Side-chain preferences of a minibinder against a PAC domain-containing protein

The binder covers a mostly helical surface on a PAC domain-containing protein from Sphingomonadaceae. Leucines and phenylalanines form a hydrophobic stretch, charged residues line its edges, and one end runs into loops and a bit of strand. The binder has 71 residues and lays two helices, joined by a loop, across this surface. All structures and binding outcomes here come from computation rather than measurement.

Target sequence: MVATLVAGLEFEFGRGAGEALARRFLEAEESDFLWDARVSERWLGAYESIDEEDFELDRVAIMGRLDGRWFVAVSIVDGDGNTHGVMGRRSFRSERQAREALAITR

Starting binder: SEAIEREIRERKARFAALFEEIEGYLDLRAGKRDGGDRREYMRQIRTAFDQMEEELRALAALREERARARQ

Structure prediction before any mutation:
């Protein structure tokens, strides 16, 4: 879906516009999707951002299972459980490997 | 034919409107604190992308029809 749609957007609107729009959407979707799929979390501390001064944000390491694979990532979240970004996503074949990675994620 | 060209123009206009709609929802989502509102904007964006995909299919079919008519 997204790759075909990006090609069509580039044809109709020119290079770059469709890719930027799709990237914004995919990043937002990924952050929500991983947060919803989490089974464990470990608070890492406050997150400071110039662009989101009106939000009190935290860095939270998470692990979960998605599409038959385990993941670990760091989510940026507010006090209401909304995600504002995600970074450092890694995949693992086993829960044990993910838990080991979660324990040392910073 | 003039009917085919008109339909192509109308579909391109709807496609452009959907693009702007998606941009608008992404901007609104970025400013919201309420998680329910943010997820609703994501649902609206997914719907708009589906509609864009339909418009792209229709445009491809119309352009093929136009090409055959010019032969």
């Amino acid at each position: 879906m997204v790759a075909t749609l990006v090609a069509g957007l580039e044809f109709e609107f020119g290079r770059g516009a469709g890719e930027a729009l799709a990237r914004r959407f995919l990043e937002a979707e990924e952050s929500d999707f991983l947060w919803d799929a989490r089974v464990s979390e470990r608070w890492l501390g406050a997150y400071e951002s110039i662009d989101e001064e009106d939000f009190e944000l935290d860095r939270v390491a998470i692990m979960g299972r998605l599409d038959g694979r385990w993941f670990v990532a760091v989510s940026i979240v507010d006090g209401d459980g909304n995600t504002h970004g995600v970074m450092g996503r890694r995949s693992f074949r086993s829960e044990r490997q993910a838990r080991e990675a979660l324990a040392i994620t910073r | 034919s003039e009917a085919i060209e008109r339909e192509i123009r109308e579909r391109k206009a709807r496609f452009a409107a959907l693009f702007e709609e998606i941009e608008g929802y992404l901007d609104l989502r970025a400013g919201k604190r309420d998680g329910g509102d943010r997820r609703e904007y994501m649902r609206q964006i997914r719907t708009a992308f589906d509609q864009m995909e339909e418009e792209l299919r229709a445009l491809a079919a119309l352009r093929e029809e136009r090409a055959r008519a010019r032969q």

Each design makes one edit to the best design so far, initially the starting binder, and is compared with it.

1. The predicted affinity with R29A trails that of the starting binder. R29, near the end of binder helix 1, rests against target A28 and forms a salt bridge with target D32. Alanine has neither the charge nor the reach for that pairing, which plausibly explains the loss, although the variant cannot be placed reliably on the target. R29 stays.

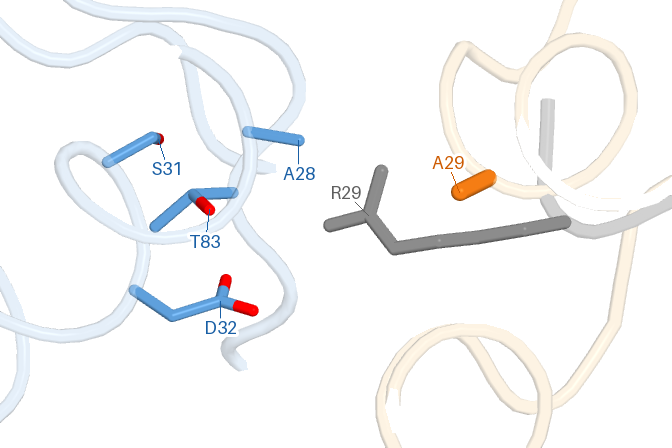
R29A beside target A28, S31, D32 and T83, with the old side chain in gray, the new one in orange and the target's residues in blue. Each close-up shows one of several predicted models, with close polar atoms joined by dashes; only those that persist from model to model count as bonds in the text.

2. Computationally, the binder carrying M42F binds very unfavorably compared with the starting binder. M42, in binder helix 2, lies against target F25, A28 and E29. Methionine can bend to follow a surface, whereas phenylalanine brings a wide, rigid ring. A poor steric fit is a reasonable guess, but there is no dependable structure of the variant to confirm it.

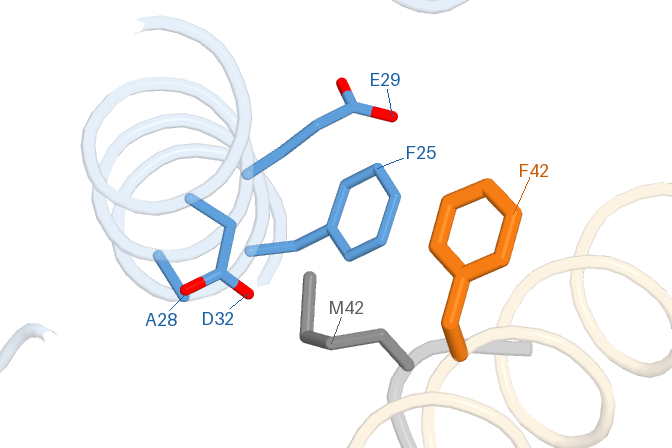
M42F laid onto the earlier design's pose, with target F25, A28, E29 and D32.

3. Against the target, R38Y is predicted to make for a far worse binder. R38, early in binder helix 2, touches target N82 and hydrogen bonds to the backbone of target T83. Arginine suits an exposed backbone because it carries donors on a long, flexible arm. Tyrosine probably cannot reproduce that geometry, though where this variant sits is uncertain.

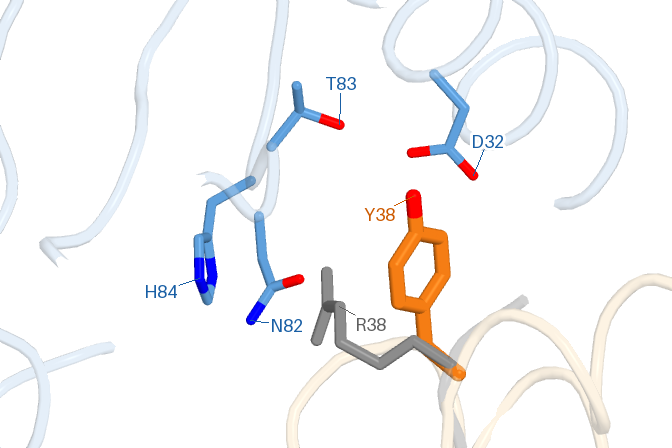
R38Y laid onto the earlier design's pose, with target D32, N82, T83 and H84.

4. M42Q is expected to render the binder much less potent at binding the target. Glutamine is about as long and flexible as methionine, but it would bring a polar amide to the ring of target F25 and the methyl group of target A28. No trustworthy pose emerges, so it is only an inference that this site needs nonpolar character as well as length.

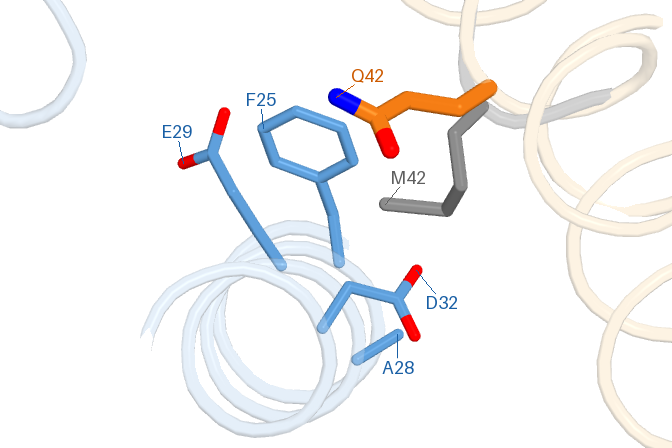
M42Q laid onto the earlier design's pose, with target F25, A28, E29 and D32.

5. The predicted affinity conferred by F15L exceeds that of the starting binder. In binder helix 1, F15 contacts target L9, E12 and F13, and leucine meets the same residues, so the contacts alone do not explain the gain. The smaller side chain may settle more easily against the target helix while staying hydrophobic. F15L is carried forward.

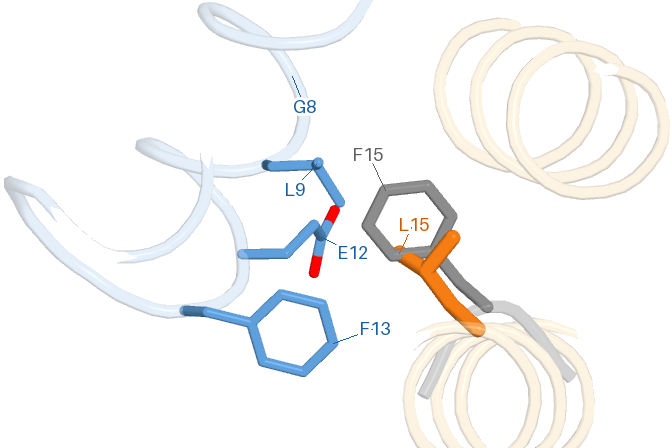
F15L beside target G8, L9, E12 and F13.

6. Computationally, the binder carrying F49T compares very poorly with the best design so far. From binder helix 2, F49 spans target L5, L21 and F25 in the middle of the hydrophobic stretch. Threonine only grazes target M1, L5 and F25. Being short and partly polar, it likely leaves empty much of the space the ring fills.

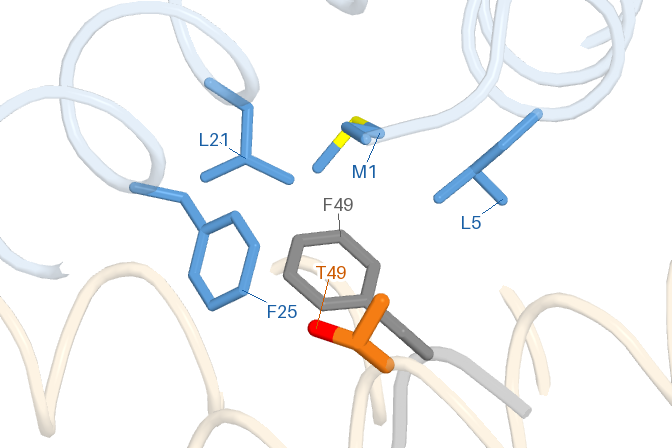
F49T beside target M1, L5, L21 and F25.

7. L26R makes for a far worse predicted binder against this target. L26, in binder helix 1, leans on target R24, whose side chain offers a hydrocarbon stem beneath its charged tip. An arginine here would replace compact nonpolar packing with a long side chain of the same charge as its neighbor. Either change could hurt, and the variant's placement is too uncertain to tell them apart.

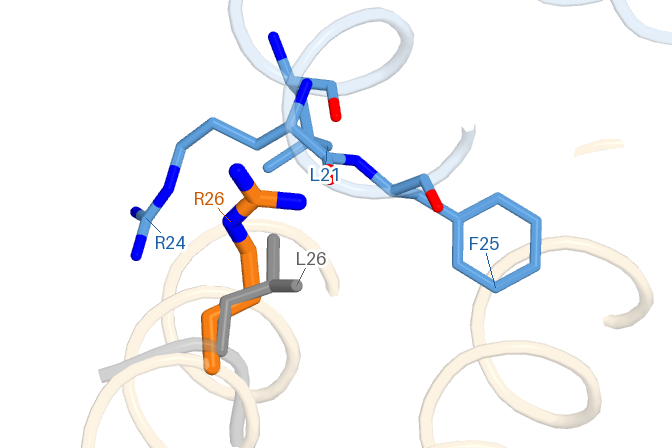
L26R laid onto the earlier design's pose, with target L21, R24 and F25.

8. M42A renders the binder much less potent at binding in the prediction. Alanine suits a helix, but its methyl group is unlikely to cover target F25, A28 and E29 as methionine does, and no clear binding mode is found. Together with designs 2 and 4, this suggests that binder position 42 needs length, flexibility and hydrophobicity at once.

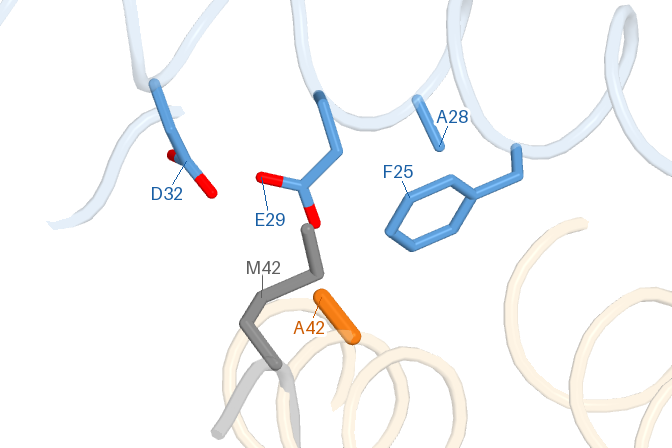
M42A beside target F25, A28, E29 and D32.

9. The computed affinity with F19M exceeds that of the best design so far. F19, in binder helix 1, contacts target L9, F13, A17 and L21, while methionine keeps only L9 and F13. Nearby, binder L15 lets go of target E12, and binder K12 now packs against that residue and hydrogen bonds to its backbone. The flexible side chain may let this end of the helix seat better. F19M is carried forward with F15L.

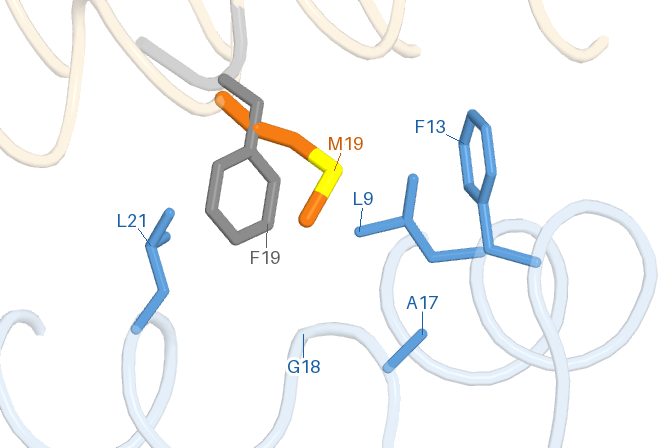
F19M beside target L9, F13, A17, G18 and L21.

10. Computationally, the binder carrying L26V binds far less favorably than the best design so far. In that design, binder L26 touches target R24 and F25, and its backbone hydrogen bonds to R24. The valine variant has no reliable pose. Valine is hydrophobic too, but it is shorter and branches next to the backbone, so it may both fall short of the target and sit less comfortably in the helix.

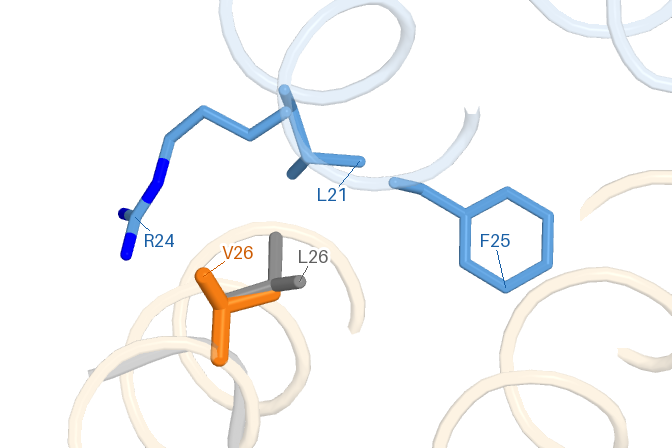
L26V laid onto the earlier design's pose, with target L21, R24 and F25.

11. Against the target, L56I is predicted to make for an essentially unchanged binder. Either isomer at this spot in binder helix 2 covers target L5 and G8, and binder L15 picks up a contact with target L9 to no evident benefit. The surface around a glycine is probably shallow enough to accept either branching pattern. L56 is retained.

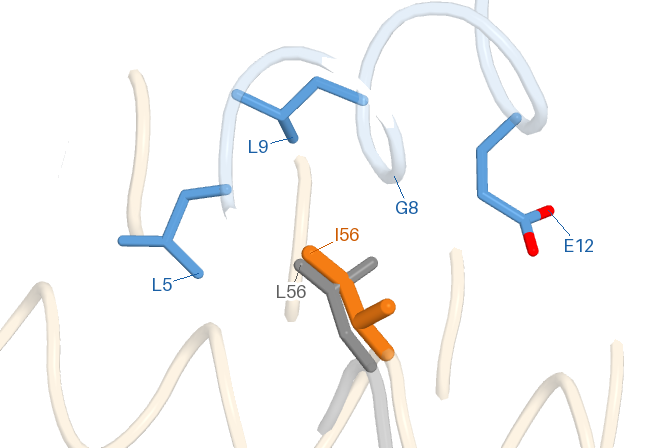
L56I beside target L5, G8, L9 and E12.

12. R29Y is expected to render the binder less potent at binding the target. Tyrosine keeps the contact with target A28 but gives up the salt bridge to target D32, and binder R38 also loses touch with target H84. Since both alanine and tyrosine fall behind, the positive charge looks like the useful feature of binder R29.

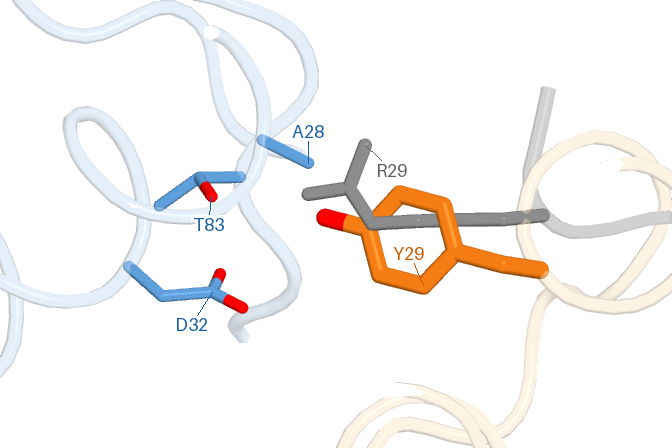
R29Y beside target A28, D32 and T83.

13. The modelled affinity with I45M roughly equals that of the best design so far. Both side chains reach from binder helix 2 to target F25. Elsewhere, binder M19 gains a contact with target L21 and binder R29 a hydrogen bond to target S31, while binder F49 leaves target L21 and the backbone of binder L26 loses its bond to target R24. These shifts may cancel or simply matter little. I45 stays.

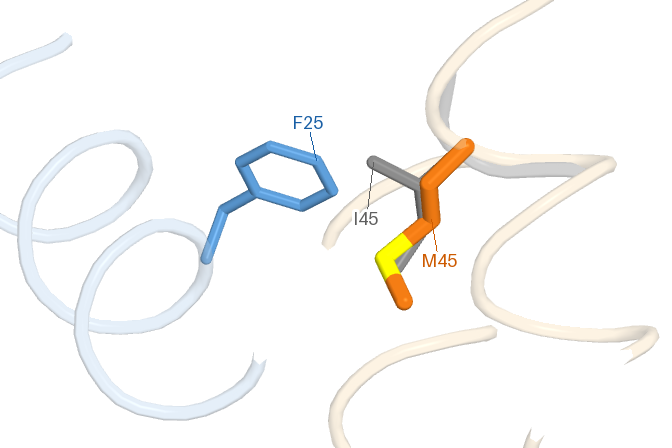
I45M beside target F25.

14. Computationally, the binder carrying L26E binds very unfavorably compared with the best design so far. Glutamate could in principle pair with target R24, but it gives up leucine's nonpolar surface against that residue and target F25, and no convincing complex is predicted. With both charges and valine faring badly, the site seems to reward leucine's shape and hydrophobicity. Binder D27 already offers target R24 an acidic partner.

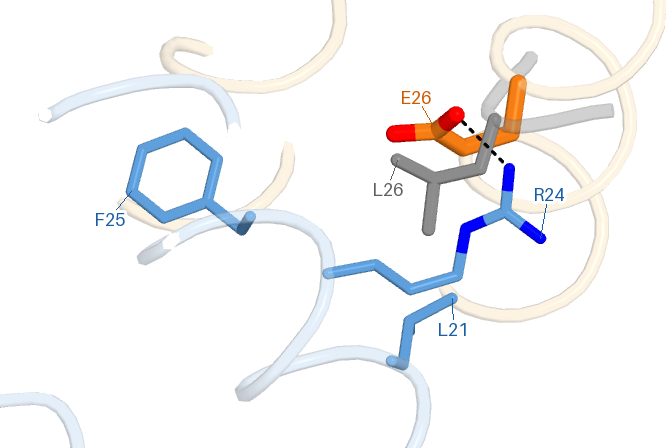
L26E beside target L21, R24 and F25.

15. Against the target, F49Y makes for a worse binder in the prediction. The ring still meets target L5 and F25 but no longer L21, and the backbone hydrogen bond from binder L26 to target R24 disappears. Design 13 loses the same contacts without penalty, so the likelier cost is placing a hydroxyl in nonpolar surroundings. The setback is milder than with threonine, consistent with the ring still doing useful work.

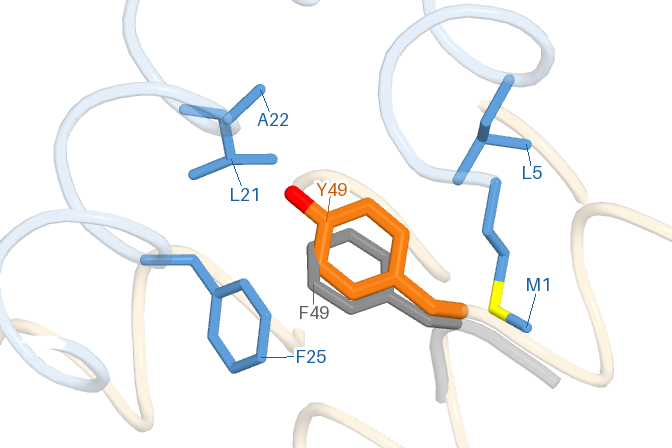
F49Y beside target M1, L5, L21, A22 and F25.

16. K12A is predicted to leave the binder about as potent at binding as before. K12, in binder helix 1, lies along target E12 and F13 and hydrogen bonds to the backbone of E12, whereas alanine only brushes them. An exposed hydrogen bond competes with water and may be worth little, which also makes this one a doubtful explanation for the gain in design 9. K12 is kept.

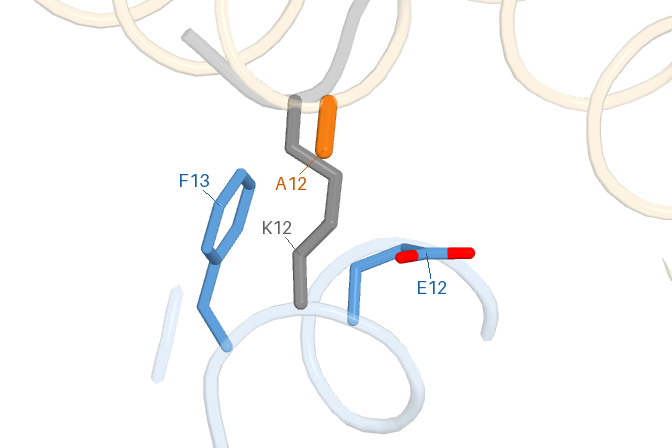
K12A beside target E12 and F13.

17. The predicted affinity conferred by M42F, now in a binder carrying F15L+F19M, trails that of the best design so far. The ring keeps methionine's contacts with target F25, A28 and E29 and adds target D32. Binder M19 and E23 gain contact with target L21, and binder R29 hydrogen bonds to target T83. However, binder R38 loses its bond to the T83 backbone and its contact with target H84, and binder L26 loses its backbone bond to target R24. The bulkier ring seems to disturb its neighbors, so touching more of the target need not help.

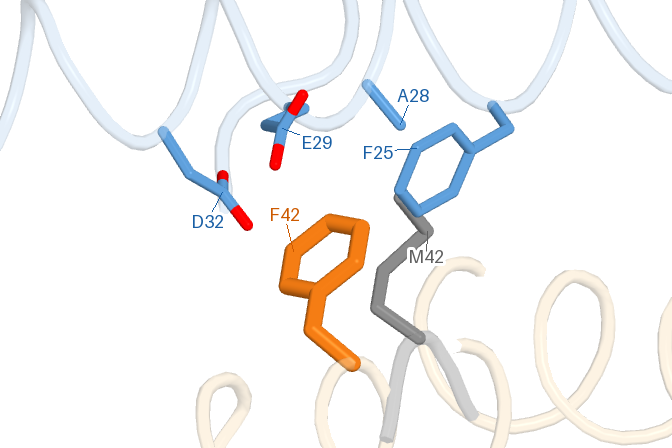
M42F beside target F25, A28, E29 and D32.

18. Computationally, the binder carrying K32T binds favorably compared with the best design so far. K32, in the binder's loop, only skims target F55, and threonine touches target F55 and H84 just as lightly. The backbone of binder R33 gains a hydrogen bond to target N82, and binder M19 and E23 now meet target L21. In exchange, binder R38 leaves target H84, binder F49 leaves target L21, and binder L26 loses its backbone bond to target R24. The benefit is probably indirect, perhaps through the loop's shape. K32T is carried forward.

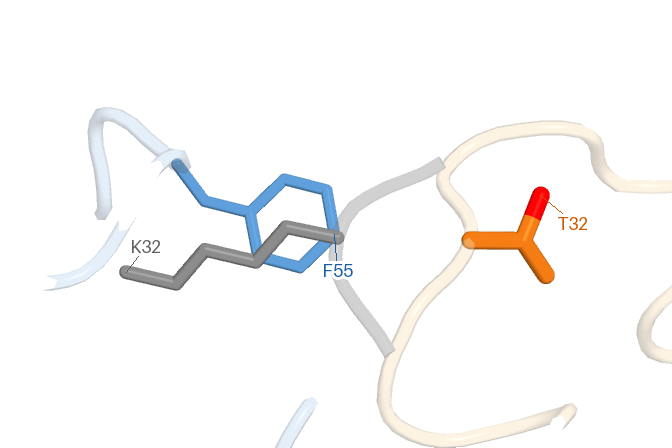
K32T beside target F55, with the old binder laid onto the new pose.

The best design overall is F15L+F19M+K32T, which is predicted to bind far better than the starting binder and has a confidently modelled interface.

Final binder: SEAIEREIRERKARLAALMEEIEGYLDLRAGTRDGGDRREYMRQIRTAFDQMEEELRALAALREERARARQ

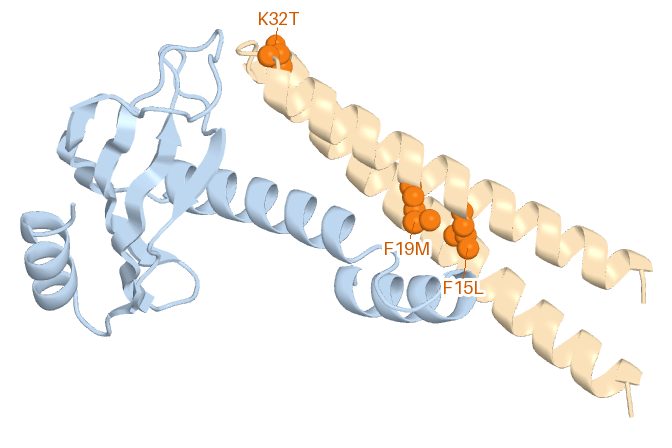
The whole final complex, with the target in pale blue, the binder in pale orange and the side chains of F15L+F19M+K32T as orange spheres.

For this target, the predictions favor a closely fitted hydrophobic center around target F25 and its neighbors. That means methionine at binder position 42, phenylalanine at 49, and leucine at 26 against target R24. Every replacement tried at these positions lowers predicted binding, so avoid shortening them, adding polar or charged groups, or putting a phenyl ring at 42. Beside this center, the predictions favor arginine at binder position 29 to pair with target D32 and at 38 to reach the backbone of target T83. Tyrosine substitutes for neither.

Near target L9 and F13, the predictions prefer aliphatic side chains to phenylalanine, with leucine at binder position 15 and methionine at 19. In the binder's loop they prefer threonine to lysine at 32. Binder positions 45 and 56 tolerate the similar hydrophobic residues tried, and position 12 tolerates alanine, so these look like the places with the most room for variation.